The starting design is a 125-residue nanobody (VHH) that the model cannot place with confidence anywhere on its target, ubiquitin conjugation factor E4 A (possibly a single domain of it). Every structure and outcome here is computed, and nothing comes from a binding experiment.

Target: MTNIKHNRSTYFFVINTVKIKTHIIAVQQKENDAVYDDAPDEYLDPITSTLMVDPVMLPSSRQIIDRSTIARHLLSDQTDPFNRNPLRMQDVIPQSELKQEIEQWKMSRHRQQS

Starting design: QVQLVESGGGSVQAGGSLRLSCAASGQPLSSYIVGWFRQAPGKEREGVAALQAPFNYTYYADSVKGRFTVSLDNAKNTVYLQMNSLKPEDTALYYCAALPLGHTFRRFLSNPDYWGQGTQVTVSA

In silico complex, binder last:
Amino acid sequence: MTNIKHNRSTYFFVINTVKIKTHIIAVQQKENDAVYDDAPDEYLDPITSTLMVDPVMLPSSRQIIDRSTIARHLLSDQTDPFNRNPLRMQDVIPQSELKQEIEQWKMSRHRQQS
Amino acid sequence: QVQLVESGGGSVQAGGSLRLSCAASGQPLSSYIVGWFRQAPGKEREGVAALQAPFNYTYYADSVKGRFTVSLDNAKNTVYLQMNSLKPEDTALYYCAALPLGHTFRRFLSNPDYWGQGTQVTVSA
């Protein structure tokens, strides 16, 4: 294909390839979320109901939430969402033991396939 | 410890409306996931609607979407269920329920910690 004719045909091919890759990524993410529907409730983000990857504690409310969830909230509202007290992202408290516990649970669940 | 008391049940013709109230004492409902369950004779208890303040996140069972609205009045520490376009299949004993914040709607719908005594709603054809 030439650059002028390839601009139309190549553009169409590139767009379709991107759409296929985007669909595959979305299906994989949905499948991964469904794999953890048996997770203990304490391992789930209370807002999204998905398994936490990087749990943090909010210092004012002492609630545990995934870092990604609170980061998204703080883009809109500089408050602890559970009690509306001021909150900055640098003040969240990483929950390293809970993070390890979740990772160990994921590994043990994966190995239980027979 | 939160205590929940429902009111507002009764009999109504199909197409009618009722508003249920659940007054809470002991703790502010703004610290809870709060909502409504129902149980019809011979059926399992099911979640109907729930609210997660302060996020204003709500849950509605598919069977009641667009007809029922859950809301919270913090000043009165009272949660409401506005039921419109009522159908005979909405006939049930309705319960108010609560679960402390920090849990998911999944956990609330599975087994909330606190329950009211229930109020009867009867919808005649």
């Amino acid at each position: 294909m030439t650059n002028i004719k390839h601009n139309r045909s190549t553009y169409f091919f590139v767009i379709n390839t991107v759409k296929i890759k985007t669909h595959i990524i979305a299906v994989q993410q949905k499948e991964n979320d469904a794999v953890y529907d048996d997770a203990p409730d304490e391992y789930l983000d209370p807002i999204t109901s998905t398994l936490m990857v990087d749990p943090v504690m909010l210092p004012s409310s002492r609630q545990i939430i995934d870092r990604s969830t609170i980061a998204r909230h703080l883009l809109s509202d500089q408050t602890d969402p559970f009690n509306r007290n001021p909150l900055r992202m640098q003040d969240v408290i990483p929950q390293s033991e809970l993070k390890q516990e979740i990772e160990q649970w994921k590994m043990s669940r994966h190995r239980q396939q027979s | 410890q939160v205590q929940l008391v429902e009111s507002g049940g009764g009999s109504v013709q199909a197409g009618g409306s009722l508003r249920l109230s659940c007054a809470a004492s002991g703790q502010p409902l703004s610290s809870y996931i709060v909502g409504w369950f129902r149980q019809a004779p011979g059926k399992e208890r099911e979640g109907v609607a729930a609210l997660q303040a302060p996020f204003n996140y709500t849950y509605y069972a598919d069977s009641v979407k667009g007809r029922f609205t859950v809301s919270l009045d913090n000043a009165k520490n009272t949660v409401y269920l506005q039921m419109n376009s009522l159908k005979p299949e909405d006939t049930a004993l309705y319960y108010c329920a609560a679960l402390p914040l920090g849990h998911t709607f999944r956990r609330f719908l599975s087994n909330p910690d606190y329950w009211g005594q229930g109020t009867q709603v009867t919808v005649s054809a």

Residues are numbered sequentially along each chain, not by an antibody scheme. Every substitution is in the binder, and each trial is compared with the reference, the best design up to that point.

Problem 1. Arginine 106, in CDR3, has no known partner in the unplaced starting design. What happens on changing arginine 106 to leucine?

Solution. Predicted affinity decreases. Trading a positive charge for a hydrophobic group yields no dependable pose, so there are no contacts to explain the loss.

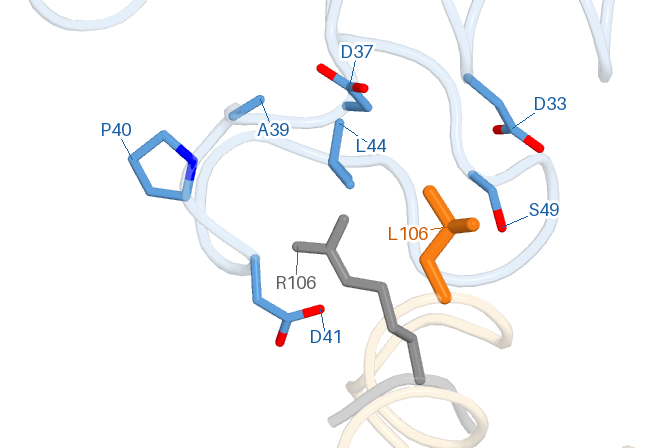
Arginine 106 to leucine near target Asp37, Asp41 and Leu44, with the old side chain gray, the new one orange and target residues blue. In every panel, a dashed line is a polar contact in that particular model; only those that persist from model to model count as bonds in the text.

Problem 2. In CDR2, equally unplaced, what is the effect of proline 54 to lysine?

Solution. The predicted effect is negative, and the pose remains uncertain. Proline restricts the backbone, so replacing it may loosen the loop.

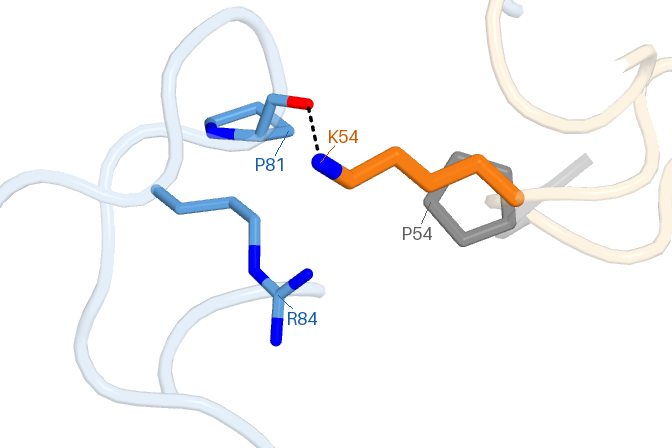
Proline 54 to lysine, with target Pro81 and Arg84.

Problem 3. How does glycine 102 to valine fare in CDR3, where no contacts are yet defined?

Solution. It is predicted to be damaging, again without a reliable pose. The loop may need a backbone shape that glycine adopts more easily.

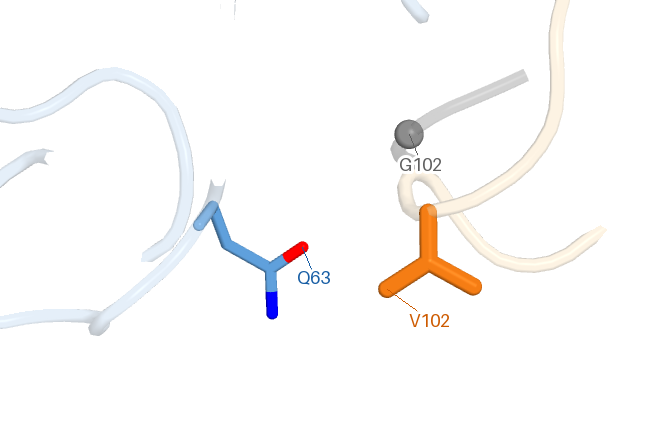
Glycine 102 to valine, with target Gln63.

Problem 4. What follows from pairing glycine 102 to serine with arginine 107 to alanine, two CDR3 positions without established partners?

Solution. By the model, this variant is less likely to bind. It has no settled pose, and either substitution could be responsible.

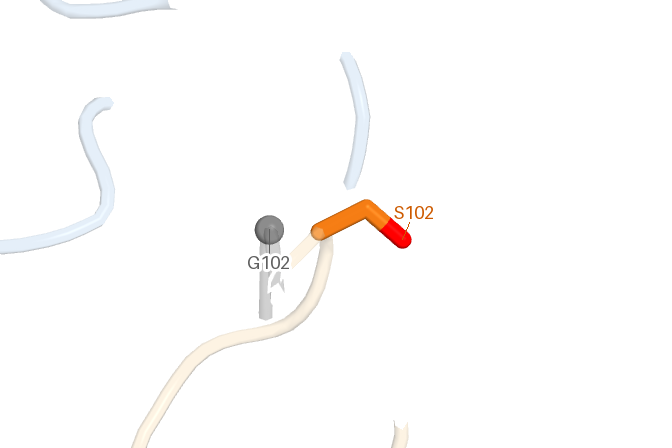
Glycine 102 to serine, with no target residue close enough to draw.

Problem 5. With the reference still unplaced, what do proline 54 to methionine and arginine 106 to glutamine do together?

Solution. Predicted affinity falls. The pair removes a backbone restraint and a charge, but no trustworthy contacts show which matters.

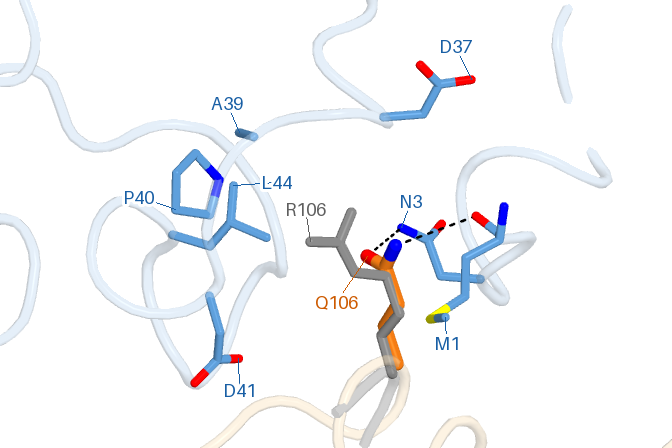
Arginine 106 to glutamine, with target Asp37, Asp41 and Leu44.

Problem 6. At the same positions, what about proline 54 to lysine with arginine 106 to lysine?

Solution. The predicted effect is negative, with no clear pose. Position 106 keeps its charge, but Lys54 was already unfavorable alone. The starting design remains the reference.

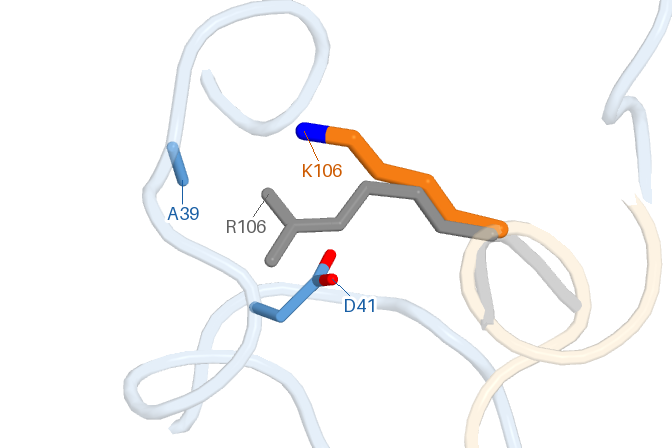
Arginine 106 to lysine, with target Ala39 and Asp41.

Problem 7. Leucine 101 is a hydrophobic CDR3 residue with no assigned contact. What does leucine 101 to glutamine do?

Solution. Predicted affinity increases, and this variant becomes the reference. A pose emerges in which Gln101 rests against target Phe82. Glutamine may suit a partly exposed spot, laying its carbons against the ring while its amide stays in water.

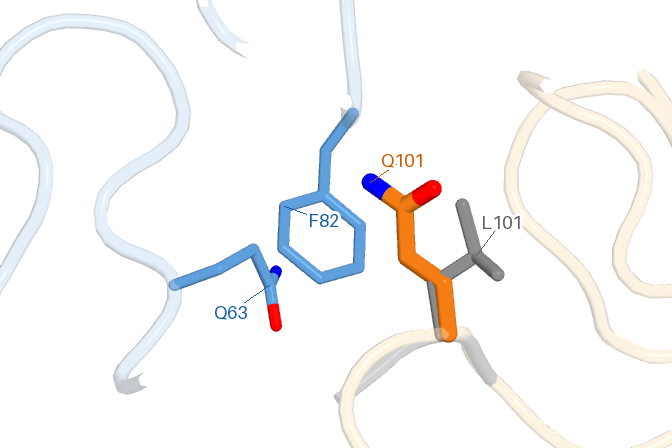
Leucine 101 to glutamine, with target Gln63 and Phe82.

Problem 8. In CDR3, Gly102 now grazes target Pro46, Gln63 and Phe82, while Phe105 has no lasting contact. What comes of glycine 102 to alanine plus phenylalanine 105 to tryptophan?

Solution. The pair is predicted to be severely damaging, and the pose is no longer credible. Added bulk at either position could be the cause, although this fits the earlier losses on replacing Gly102.

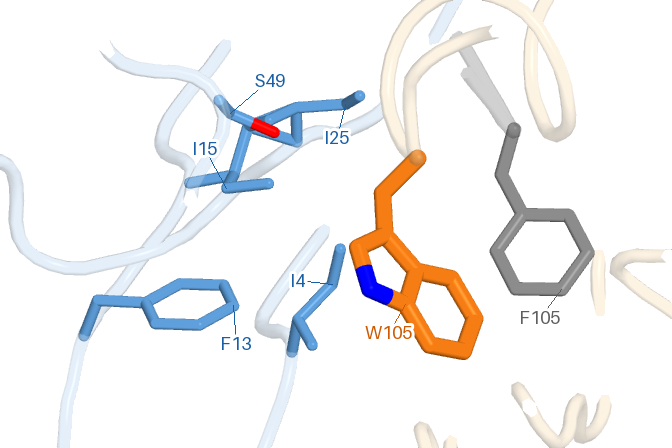
Phenylalanine 105 to tryptophan, with target Ile4, Phe13, Ile15 and Ser49.

Problem 9. Gln52 in CDR2 only brushes target Pro46, and Ser110 in CDR3 has no consistent partner. How do glutamine 52 to methionine and serine 110 to arginine fare?

Solution. Predicted affinity increases greatly, and both are carried forward. Met52 still just brushes target Pro46, but Arg110 forms a salt bridge with target Asp41. The pose shifts, bringing binder Pro54 against target Pro81 and Arg84, and binder Phe55 against target His73. Charge pairing and better CDR2 packing plausibly contribute, but neither substitution is tested alone.

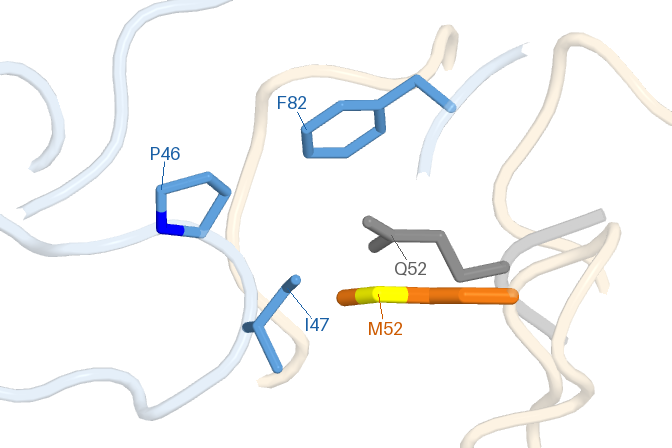
Glutamine 52 to methionine, with target Pro46, Ile47 and Phe82.

Problem 10. Binder Pro54 lies against target Pro81, Phe82 and Arg84, with a backbone hydrogen bond to that arginine. Leu109 in CDR3 has no stable contact. What is the effect of proline 54 to methionine with leucine 109 to phenylalanine?

Solution. The design is less likely to bind, by the model. Met54 keeps only target Phe82, and Phe109 finds no partner. In a shifted pose, binder Phe55 trades target His73, Asp77 and Arg84 for Ile47, and binder Gln101 hydrogen-bonds to the backbone of target Phe82. These gains apparently fail to repay the lost CDR2 packing.

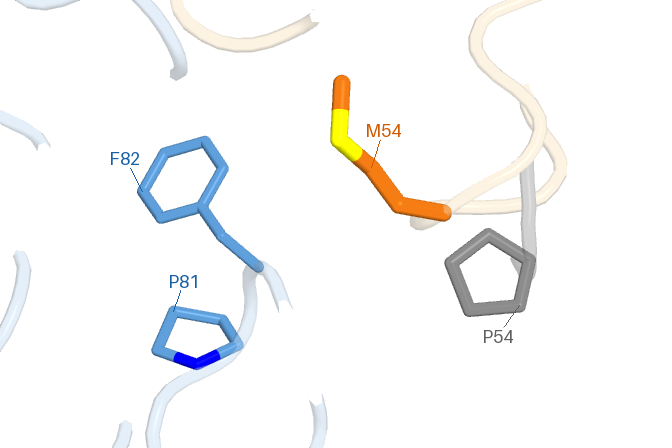
Proline 54 to methionine, with target Pro81 and Phe82.

Problem 11. Binder Arg106 forms a salt bridge with target Asp41, hydrogen-bonds to the backbone of target Asp37 and Ala39, and leans on target Leu44. With Pro54 placed as before, what do proline 54 to methionine and arginine 106 to glutamate do?

Solution. The predicted effect is strongly negative, and no reliable pose survives. Glutamate would probably be repelled by this acidic stretch, though losing the proline may also count.

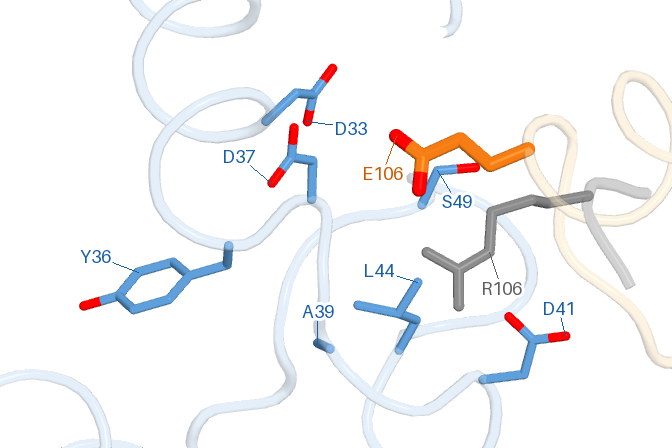
Arginine 106 to glutamate, with target Asp33, Asp37, Asp41 and Leu44.

Problem 12. Given those same Arg106 contacts, how does arginine 106 to phenylalanine fare alone?

Solution. Predicted affinity drops sharply. Phe106 touches target Ser49, but its ring cannot reproduce arginine's polar bonds, a likely cost in this reference. The pose moves: binder Phe55 gains target Ile47 and Phe82, while binder Pro54 loses target Pro81 and Arg84.

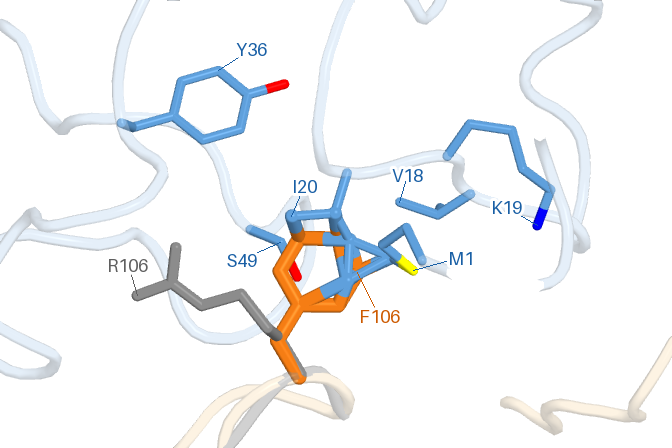
Arginine 106 to phenylalanine, with target Ile20, Tyr36 and Ser49.

Problem 13. At that same position beside target Asp41, what does arginine 106 to tyrosine do?

Solution. It is predicted to be highly damaging. Tyr106 sits against target Ser49, and binder His103 and Thr104 gain hydrogen bonds to target Asp41. However, the salt bridges from both binder Arg106 and Arg110 disappear, and the new bonds seem insufficient here.

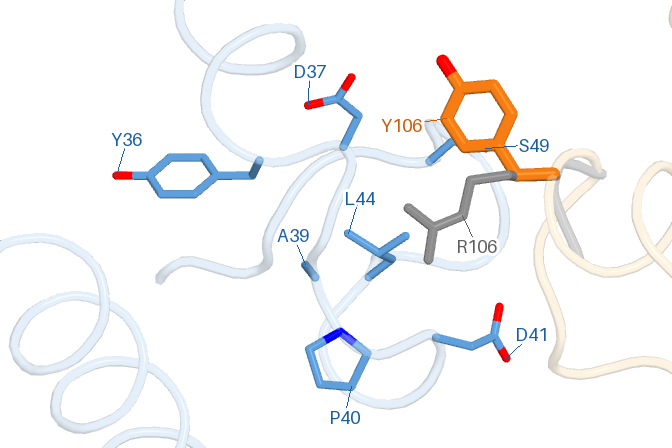
Arginine 106 to tyrosine, with target Asp41, Leu44 and Ser49.

Problem 14. Thr104 in CDR3 nestles against target Leu44, Pro46 and Ser49, and binder Pro54 meets target Pro81, Phe82 and Arg84. What follows from proline 54 to glutamate with threonine 104 to phenylalanine?

Solution. By the model, binding becomes far less likely, and the pose is lost. A ring may crowd the threonine's site, and glutamate may suit the proline's largely nonpolar surroundings poorly. Their shares cannot be separated.

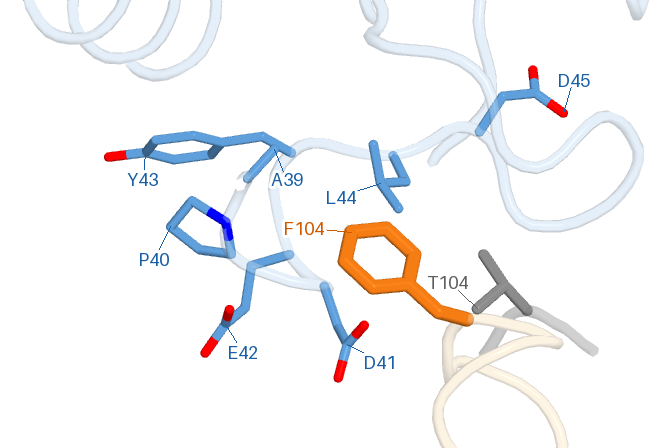
Threonine 104 to phenylalanine, with target Asp41, Tyr43 and Leu44.

Problem 15. Tyr57 in CDR2 rests on target Ile47, and binder Arg106 retains its contacts with target Asp37, Ala39, Asp41 and Leu44. What about tyrosine 57 to serine together with arginine 106 to tyrosine?

Solution. The pair is predicted to be advantageous and enters the reference. Ser57 makes no steady contact, while Tyr106 meets target Ile4 and Ser49. As the pose shifts, binder Pro54 and Phe55 reach target Ile47, and binder His103 hydrogen-bonds to target Asp41. Pro54 gives up target Arg84, and Phe55 gives up target Asp77.

Since Tyr106 alone was strongly unfavorable, Ser57 makes the difference in this background. Removing the large ring probably lets CDR2 settle around target Ile47 in a pose that suits Tyr106. Ser57 without Tyr106 is untested.

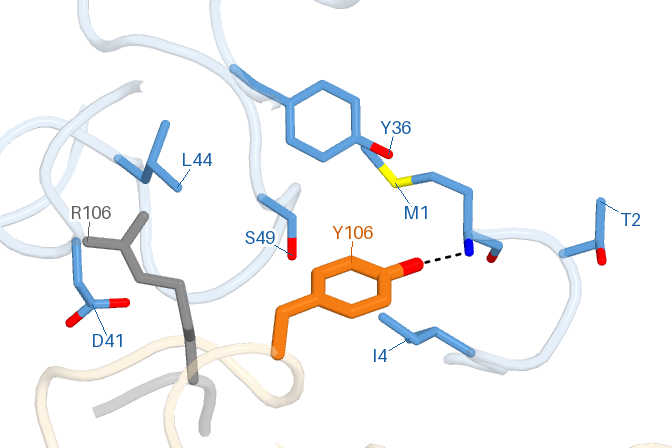
Arginine 106 to tyrosine, with target Ile4, Asp41, Leu44 and Ser49.

Problem 16. Binder Pro54 now contacts target Ile47, Pro81 and Phe82, and binder Leu109 still has no regular partner. How do proline 54 to methionine and leucine 109 to phenylalanine fare here?

Solution. Predicted affinity decreases steeply, leaving no dependable pose. The compact proline may fit its three neighbors better than a long, flexible chain, although Phe109 could share the blame.

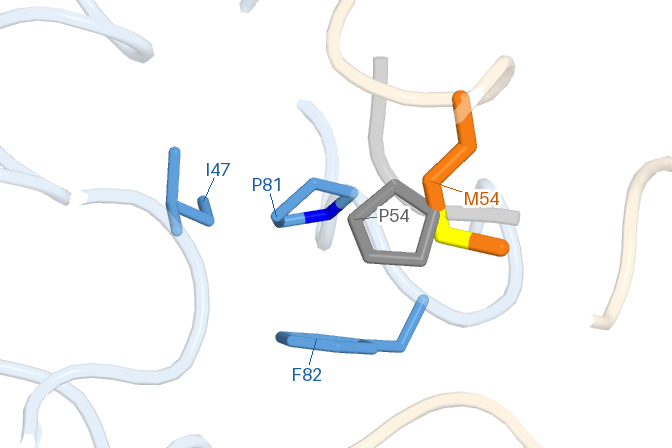
Proline 54 to methionine, with target Ile47, Pro81 and Phe82.

Problem 17. Binder Thr104 hydrogen-bonds to target Asp41 through both side chain and backbone, and fits against target Leu44, Pro46 and Ser49. What does threonine 104 to glutamine do?

Solution. The predicted effect is large and negative, and the binder can no longer be placed confidently. Glutamine is polar too, but probably too long to combine those bonds with close packing. A size limit would also fit the result with phenylalanine.

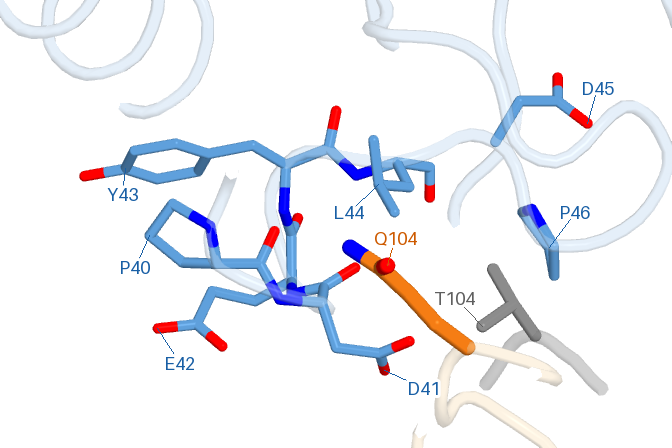
Threonine 104 to glutamine, with target Asp41, Leu44 and Pro46.

The best design overall comes from trial 15 and carries Met52, Ser57, Gln101, Tyr106 and Arg110. By the model it is far more likely to bind than the start, with a moderately confident interface.

Final design: QVQLVESGGGSVQAGGSLRLSCAASGQPLSSYIVGWFRQAPGKEREGVAALMAPFNSTYYADSVKGRFTVSLDNAKNTVYLQMNSLKPEDTALYYCAALPQGHTFYRFLRNPDYWGQGTQVTVSA

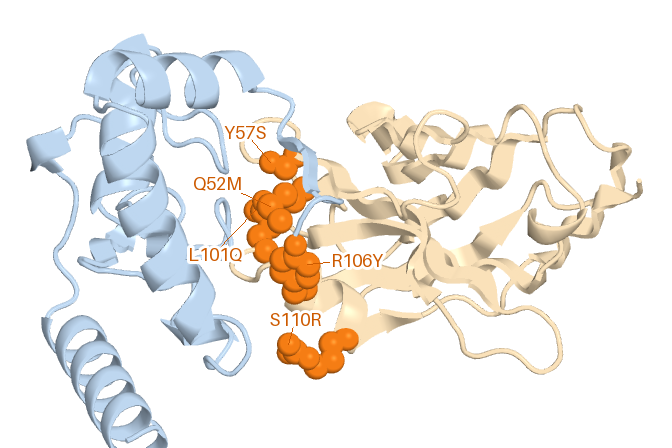
The whole final complex, with the target pale blue, the binder pale orange and side chains that differ from the start as orange spheres.

The predictions favor a binder that covers the target's nonpolar patch while satisfying its Asp41. In CDR2, compact Pro54 and aromatic Phe55 share target Ile47 and Pro81, with Pro54 also reaching target Phe82 and Phe55 reaching target His73. Binder Tyr59 adds packing on target Asn3. In CDR3, glutamine is preferred to leucine at 101, beside target Phe82.

Target Asp41 appears to want hydrogen-bond donors or positive charge. Binder His103 and Thr104 supply the donors, with Arg107 packed alongside, and the small threonine also fits against target Leu44, Pro46 and Ser49. The rings of binder Phe105 and Tyr106 cover target Ile4. At 106, the predictions favor arginine while Tyr57 is present, and tyrosine only with serine at 57. Met52 and Arg110 help as a pair, though neither is among the final design's main contacts.

The predictions argue against larger side chains at 104, an acid at 106 and an aromatic at 106 while Tyr57 remains. They also favor keeping Pro54 and Gly102, since every variant replacing either fares worse, although most of those carry a second substitution.